A lone tryptophan on a β-strand is the most distinctive residue of this site, which lies on an invasion associated locus B family protein from an Alphaproteobacteria bacterium. The binder is a 65-residue helical minibinder. Whether binding improves or declines is in every case a computed judgement, drawn from how a structure prediction model rates the interface; the structures are modelled too, and nothing here is measured.

Target sequence: MDISSFRARILPRGLAEAALALGSLAVAAAATAAPQLLGNFDRWDAYKSTEAQGVVCYVVAEPQSKEPAGAKRDPVFLVINTWPAKSIKHQPNVQIGYPFKDGSEASAQVGSDKFSFFTQGESAWIKANEDEVRFVEALKNGSEVTIQGVSRRGTLTTDTYALKGISSALQKAEEACK

Starting binder sequence: MSIMQRYLKRLKQVKDREEALEAMRELMRQLPPDSPEYRQIKELYLAVYFGGGDDDFIAYIRNYA

Co-folded model of the target and the binder:
Amino acid sequence: MDISSFRARILPRGLAEAALALGSLAVAAAATAAPQLLGNFDRWDAYKSTEAQGVVCYVVAEPQSKEPAGAKRDPVFLVINTWPAKSIKHQPNVQIGYPFKDGSEASAQVGSDKFSFFTQGESAWIKANEDEVRFVEALKNGSEVTIQGVSRRGTLTTDTYALKGISSALQKAEEACK
Amino acid sequence: MSIMQRYLKRLKQVKDREEALEAMRELMRQLPPDSPEYRQIKELYLAVYFGGGDDDFIAYIRNYA
Repeated sequence: MDISSFRARILPRGLAEAALALGSLAVAAAATAAPQLLGNFDRWDAYKSTEAQGVVCYVVAEPQSKEPAGAKRDPVFLVINTWPAKSIKHQPNVQIGYPFKDGSEASAQVGSDKFSFFTQGESAWIKANEDEVRFVEALKNGSEVTIQGVSRRGTLTTDTYALKGISSALQKAEEACK
Repeated sequence: MSIMQRYLKRLKQVKDREEALEAMRELMRQLPPDSPEYRQIKELYLAVYFGGGDDDFIAYIRNYA
């Protein structure tokens, strides 16, 4: 899997069309446009979104702590994504809240287990499917994950996520996106 | 005009998904993280990031907002 296929999945053919007609009998379709909260599981939230190309489910948390403290950053997320129609299951995604230094890797650590992420812009992913599986298993069995990245200015950040609740969130998302 | 209203107006004028995502990240950075406004934009942002409105993301954003 390469960076181009991740980018291509989020680039729509968007049309600026008259959402104005949605005020008529198409109300049910407009009501289902928003993502559905499946549940809150400690710091982990599970969502389902229904798209033209099938259902997408994801679990998301924000870090319990960010170092250095007080740095100006865009929002910071750890996400595990499932989109069966695109053959994506339990895809980890890091949104680091700043542009990564070009060519740098992000890293994650759960206990003694270490994982490497390739980066593009403010996003990071694990390249090999077997490493994705290993990472998600580590998350389900751990208490915290620490994620590190380096910004274009060379600032090293360390974000710590609590993992309590992630297994329940993942189970809920898996059930919704079978 | 509130910061939320200003950004919602901007979101209706974006030309592509990447512009929408950038605007939403900027808005979230300025909102209190425990606010209902932050939660609303976070939900829209993540939905759009993972393919929300794949065929017509502008209509998707306008219906959500």

The tryptophan is W125. Around it, the target's strands offer apolar and aromatic side chains (Y58, V60, F77, V79), while acidic residues (D45, E51, E62, D74, E122) give the site a negative character. Loop residues T32 to P35 form one edge. The starting binder meets this surface mainly with helices 2 and 3, and helix 4 reaches the loop edge.

## Candidate 1

The first candidate carries R17K, Y49K, F50G and I58K. In the parent sequence, Y49 on helix 3 hydrogen-bonds to target N93 and S123 and packs against N93 and Q95. Its neighbor F50 lies against Y58, V79, N81 and N93. R17 and I58 have no steady target contact.

Introduce the four replacements and what you get is a large decline in predicted binding. The model finds no reliable placement for this variant, so no new contacts can be read. I58K puts a charge where an apolar side chain was, which may unsettle the binder itself, but the set does not isolate it. The parent sequence is unchanged.

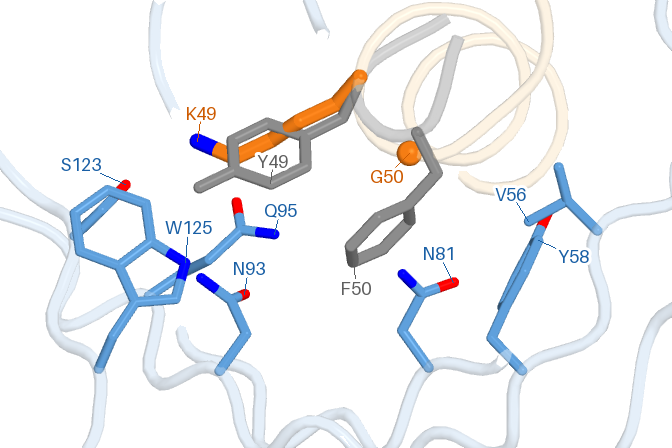
Binder replacements Y49K and F50G, new side chains in orange and old ones in gray, with target residues including Y58, N93 and Q95 in blue. Only one of the repeated predictions is pictured each time, with dashes for its possible hydrogen bonds; some don't hold up in repeat predictions, and the text doesn't count them.

## Candidate 2

The next candidate combines Q13A, E43G, Y60M and N63S. E43 on helix 3 hydrogen-bonds to and packs on target Y47. On helix 4, Y60 makes only light contact with A33, P35 and S49, and N63 makes none that lasts. Q13 is also without a steady partner.

After these replacements, the binder is predicted to bind tighter, and all four carry forward into the parent sequence. The pose shifts. G43 grazes P35 and Y47, M60 packs on T32, and the S63 side chain hydrogen-bonds to the backbone of A34. K42 gains a salt bridge with D45, while R25 gives up its salt bridge with E122 and adds packing on P75. Removing an acid from a negatively charged neighborhood may help, though the replacements are not separated.

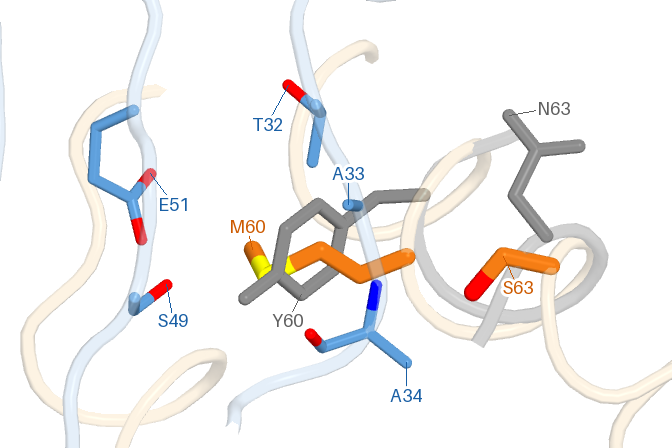
Binder replacements Y60M and N63S beside target residues T32, A33 and A34.

## Candidate 3

R25Y and D56E come together here. R25 on helix 2 packs on target D74 and P75 and forms a salt bridge with D74. D56 on helix 4 sits near E51, a residue of like charge.

The interaction between the target and the R25Y + D56E variant is predicted to suffer, and the parent sequence stands. Y25 still packs on D74 and P75, adds R73, and hydrogen-bonds to the R73 backbone. E56 remains near E51 but packs on A52 and hydrogen-bonds to its backbone. Elsewhere, R29 loses its salt bridge with D74. A neutral tyrosine cannot replace the charge pairing of R25, a likely contributor to the decline.

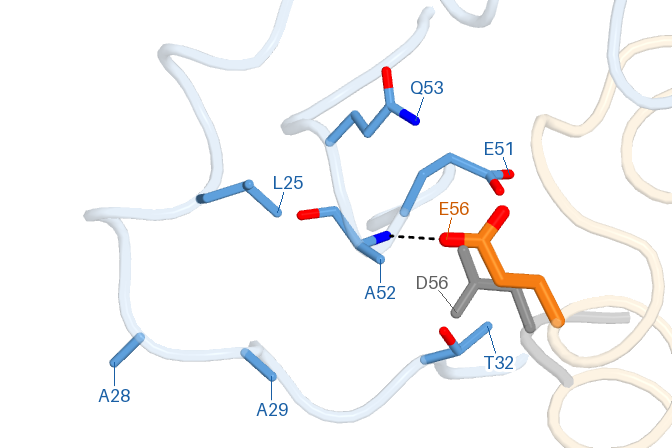
Binder replacement D56E near target residues E51 and A52.

## Candidate 4

This candidate pairs L46V with Y64F. L46 on helix 3 packs on target Y47, Y58 and V60; Y64 on helix 4 lightly touches A34.

L46V + Y64F on the binder: predicted binding up vs. the parent sequence, which now takes on both replacements. V46 packs on Y58, V60, F77 and V79, and F64 settles more firmly on A34. R39 gains packing on L37 and D45, although R29 loses its salt bridge with D74. The likely reason is a good match between compact apolar side chains and apolar target surface, with the two contributions unseparated.

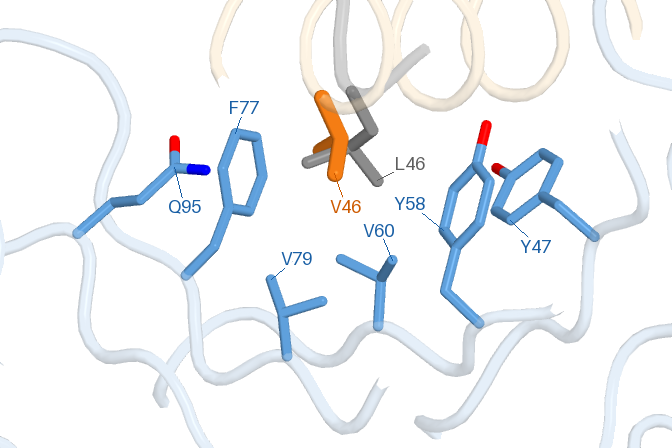
Binder replacement L46V among target residues Y58, V60, F77 and V79.

## Candidate 5

R25L and D56V revisit two earlier positions. R25 again packs on D74 and P75 and pairs with D74, and D56 still lies near E51.

Introduce R25L + D56V and what you get is a large decline in predicted binding, so neither is kept. L25 retains only P75, and V56 just grazes A52. F50 exchanges its packing on N93 for Y58. Leucine cannot form the salt bridge with D74, which probably matters more than relieving the like charges at position 56.

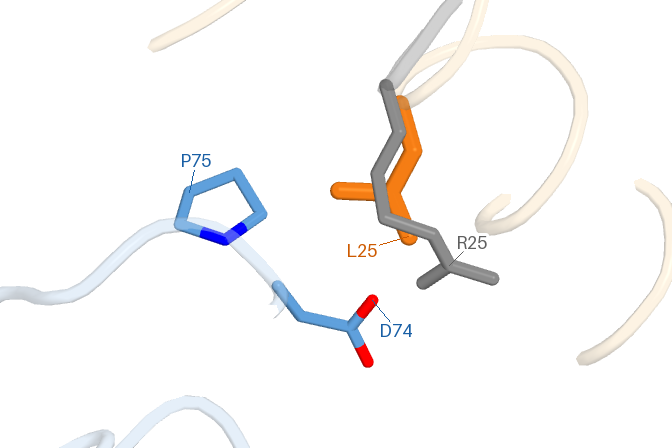
Binder replacement R25L beside target residues D74 and P75.

## Candidate 6

Four replacements enter at once: G43W, V46I, F50Y and S63F. The G43 backbone hydrogen-bonds to target Y58. V46 packs on Y58, V60, F77 and V79, and F50 on V79 and N93. S63 packs on A33, and its side chain hydrogen-bonds to the A34 backbone.

After this set, the binder is predicted to bind much more loosely, and the parent sequence is retained. Yet several contacts grow: W43 packs on L37 and Y47, I46 adds Y47, and Y50 adds Y58 and a hydrogen bond to N93. F63 moves to T32. The pose shifts, and R39 loses its packing on L37, N40 and D45. The bulk of W43 may be what displaces R39.

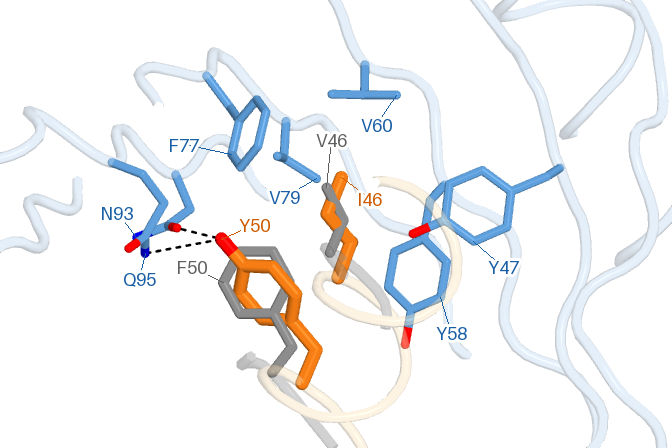
Binder replacements V46I and F50Y near target residues including Y58, F77, V79 and N93.

## Candidate 7

Here the replacements are R39E, K42D, Y49H and F64T. R39 packs on target L37, N40 and D45, forms a salt bridge with D45, and hydrogen-bonds to Y47 through its backbone. K42 forms salt bridges with D45 and E62 and packs on E62 and F77. Y49 rests on Q95, and F64 on A34.

The interaction between the target and this variant is predicted to suffer badly, and nothing is carried forward. The model gives no dependable pose. Two bases become acids opposite D45 and E62, so repulsion is a plausible cause.

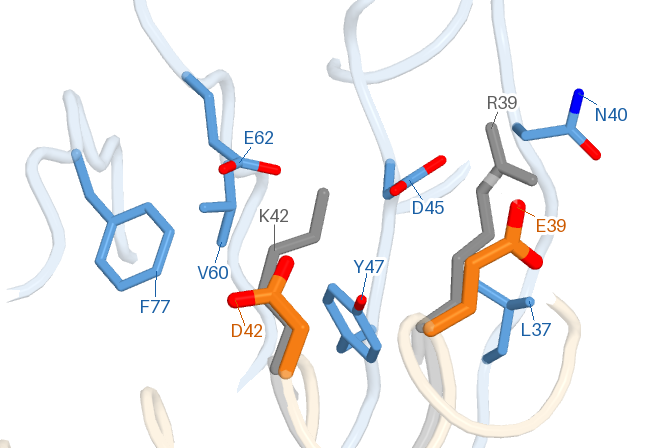
Binder replacements R39E and K42D near target residues including D45, Y47, E62 and F77.

## Candidate 8

R25I is joined by L44F. R25 has its packing on D74 and P75 and its salt bridge with D74; L44 on helix 3 packs on target P35.

R25I + L44F on the binder: predicted binding down vs. the parent sequence, which stays in place. I25 still packs on both D74 and P75, and F44 reaches A34 as well as P35. On helix 4, however, A59 loses T32, M60 loses P35 and S63 loses A33. The missing charge at position 25 is again a likely factor, although L44F could also contribute.

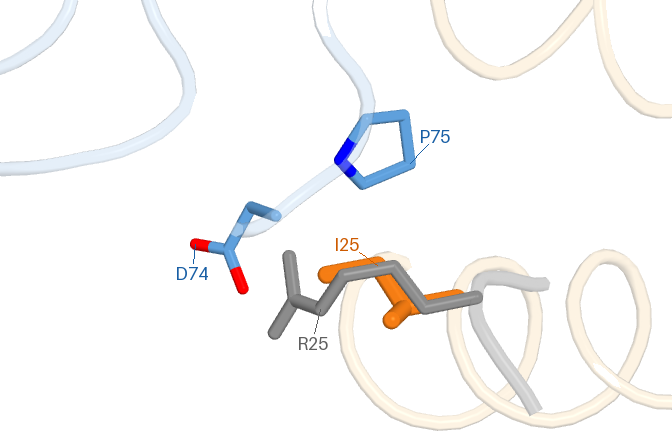
Binder replacement R25I beside target residues D74 and P75.

## Candidate 9

R6E, D16N, Y49K and F50G make up this candidate. R6 and D16 have no steady target contact. Y49 packs on Q95, and F50 on V79 and N93.

Introduce these four and what you get is no real shift in predicted binding; the parent sequence remains. K49 packs on Q95 and E122 and forms a salt bridge with E122, while G50 only brushes Q95. The new charge pairing may offset the lost aromatic packing. Y49K + F50G also appears in the first candidate, which fares far worse, but there the parent sequence and the accompanying replacements differ.

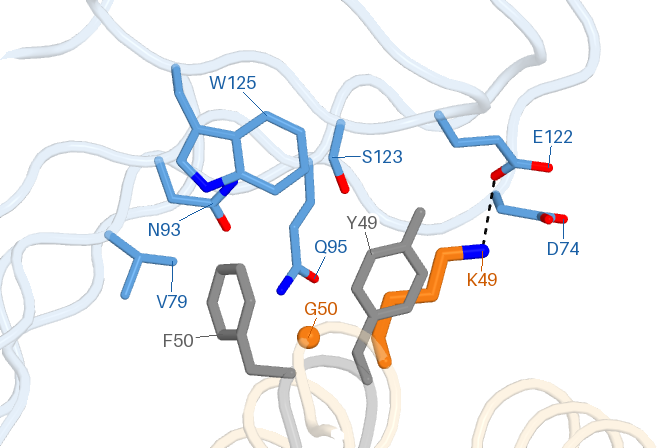
Binder replacements Y49K and F50G near target residues including V79, N93, Q95 and E122.

## Candidate 10

Y49M and A59S are tried together. Y49 packs on target Q95, and A59 on helix 4 packs on T32.

After Y49M + A59S, the binder is predicted to bind as before, and the parent sequence is kept. M49 holds the packing on Q95, S59 touches T32 only lightly, and S63 loses A33. Methionine's flexible apolar chain seems an adequate stand-in for tyrosine here.

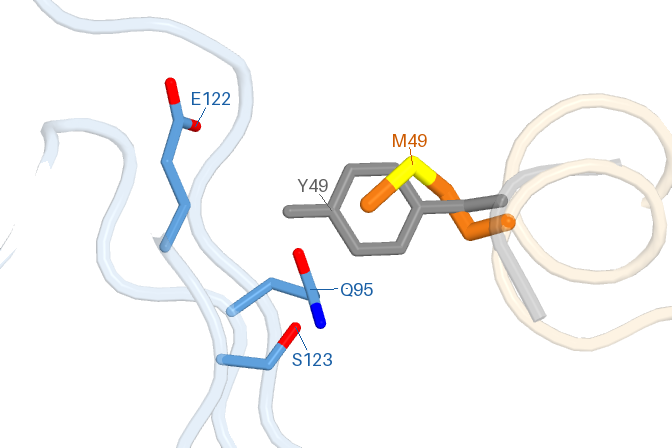
Binder replacement Y49M near target residues Q95, E122 and S123.

## Candidate 11

This set is R25E, K42H, A47S and S63D. R25 pairs with D74, and K42 with D45 and E62. A47 makes slight contact with P35 and Y58. S63 packs on A33 and hydrogen-bonds to the A34 backbone.

The interaction between the target and this variant is predicted to suffer severely, leaving the parent sequence as it was. No trustworthy pose emerges. R25E places an acid where a base had faced D74, a probable source of repulsion, but the other replacements may share in the loss.

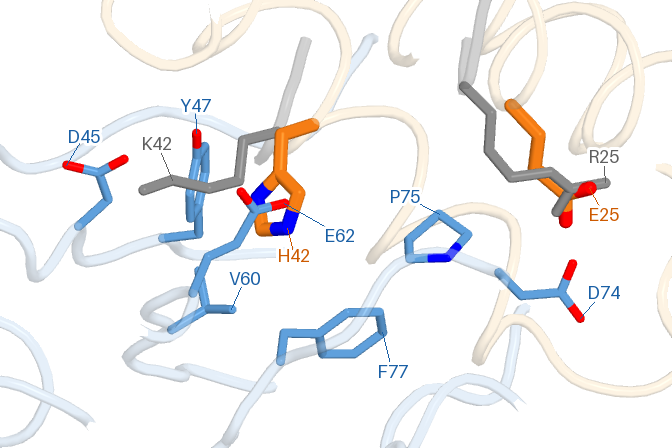
Binder replacements R25E and K42H near target residues including D45, E62, D74 and P75.

## Candidate 12

K42Y, Y45Q, A47W and M60D follow. K42 forms its two salt bridges and packs on E62 and F77. Y45 packs on P75 and F77, A47 lightly touches P35 and Y58, and M60 packs on A34 and P35.

This quartet on the binder: predicted binding far down vs. the parent sequence, which is not altered. Y42 hydrogen-bonds to E62 and packs on V60 and E62, Q45 keeps only P75, and W47 hydrogen-bonds to E51 and packs on E51, V56, Y58 and W83. D60 lies near E51. The pose shifts, and R25 loses D74 and P75 altogether. Large W47 may force that shift, at the cost of charge pairing.

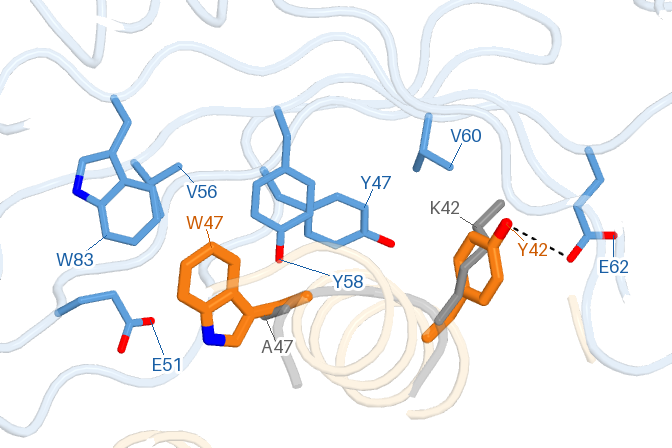
Binder replacements K42Y and A47W near target residues including E51, Y58, E62 and W83.

## Candidate 13

The replacements are G43S, F50M, M60L and F64V. The G43 backbone hydrogen-bonds to Y58, F50 packs on V79 and N93, M60 on A34 and P35, and F64 on A34.

Introduce them and what you get is a large decline in predicted binding, with no change to the parent sequence. S43 keeps the backbone hydrogen bond and packs on P35 and Y47. M50 packs on N81 and N93, while L60 and V64 make only faint contact with the target. R29 gains a salt bridge with D74, and Y49 a hydrogen bond to S123, but R39 loses L37, N40 and D45. Weaker apolar packing on helix 4 may contribute; the contacts do not settle the cause.

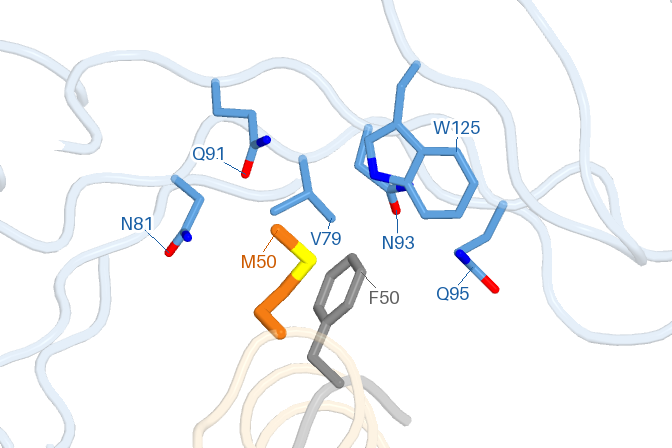
Binder replacement F50M near target residues including V79, N81 and N93.

## Candidate 14

Y49V and A59V form a pair. Y49 packs on Q95, and A59 on T32.

After Y49V + A59V, the binder is predicted to bind as before, so the parent sequence carries on. V49 merely grazes Q95, and V59 keeps T32. F50 trades V79 for Q95, and S63 loses A33. The side chain at position 49 apparently contributes little that a small apolar one cannot supply.

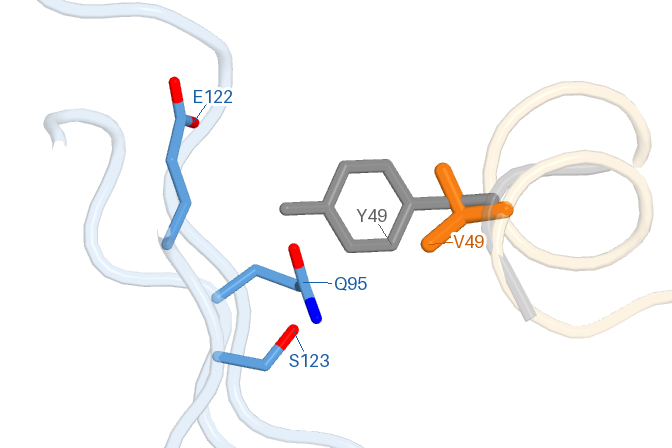
Binder replacement Y49V near target residues Q95, E122 and S123.

## Candidate 15

Y38N, Y45M, Y49S and F64W arrive together. Y38 on helix 3 hydrogen-bonds to and packs on target E62. Y45 packs on P75 and F77, Y49 on Q95, and F64 on A34.

The interaction between the target and this variant is predicted to suffer, and the parent sequence persists. N38 has no steady contact, and M45 keeps P75 but not F77. S49 hydrogen-bonds to Q95, and W64 stays on A34. F50 leaves V79 and N93 for E51 and V56. Fewer aromatic contacts on helix 3 may explain the decline.

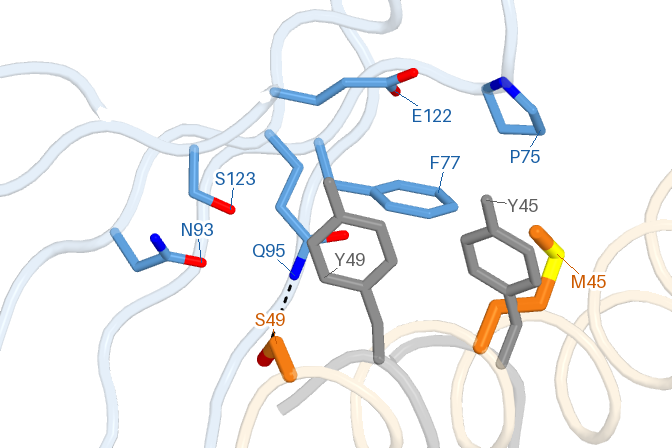
Binder replacements Y45M and Y49S near target residues including P75, F77, Q95 and S123.

## Candidate 16

K42P, Y45H, V46L and F50L all fall on helix 3. K42 pairs with D45 and E62, Y45 packs on P75 and F77, V46 on Y58, V60, F77 and V79, and F50 on V79 and N93.

This set on the binder: predicted binding far down vs. the parent sequence, which is left intact. The model offers no reliable pose. Proline is poorly tolerated within helices, so K42P may disrupt the segment that carries most of the interface, besides removing a charge.

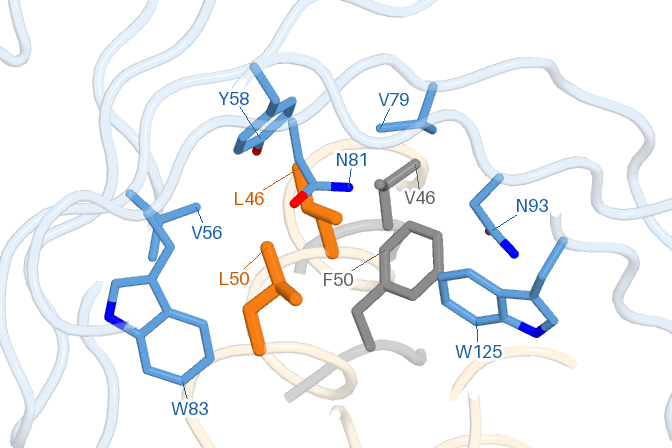
Binder replacements V46L and F50L near target residues including Y58, V79 and N93.

## Final design

The best design overall is the parent sequence set by the fourth candidate. It differs from the start by Q13A, E43G, L46V, Y60M, N63S and Y64F, and is predicted to bind better than the start.

Final binder sequence: MSIMQRYLKRLKAVKDREEALEAMRELMRQLPPDSPEYRQIKGLYVAVYFGGGDDDFIAMIRSFA

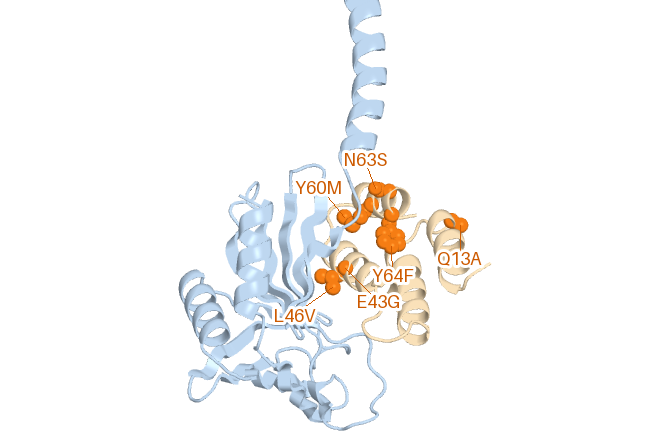
The whole final complex, target in pale blue and binder in pale orange, with the side chains that differ from the start as orange spheres.

## What this target wants from a binder

The predictions favor basic side chains facing the target's acids: R25 toward D74, R39 toward D45, and K42 toward D45 and E62. Every replacement tried at these positions accompanies a predicted decline. The evidence is most consistent at R25, where Y, L, I and E all fare worse, though always alongside other changes.

Between these charges, helix 3 needs apolar and aromatic packing. V46 suits the patch formed by Y58, V60, F77 and V79, while Y45 covers P75 and F77. Y38 supplies a contact to E62 that asparagine does not keep. Glycine at position 43 leaves room for close approach; serine and tryptophan there appear only in losing sets. Position 49 is more forgiving, since K, M and V can each leave predicted binding level in the final parent sequence. F50 is harder to judge: glycine is tolerated there alongside K49, but M, Y and L occur only in sets that lose.

Helix 4 calls for modest contacts along T32 to P35, with M60, S63 and F64 the favored combination and position 59 accepting small side chains. Best avoided are acids facing D45, E62 or D74, proline within helix 3 and, more tentatively, large side chains at positions 43 and 47.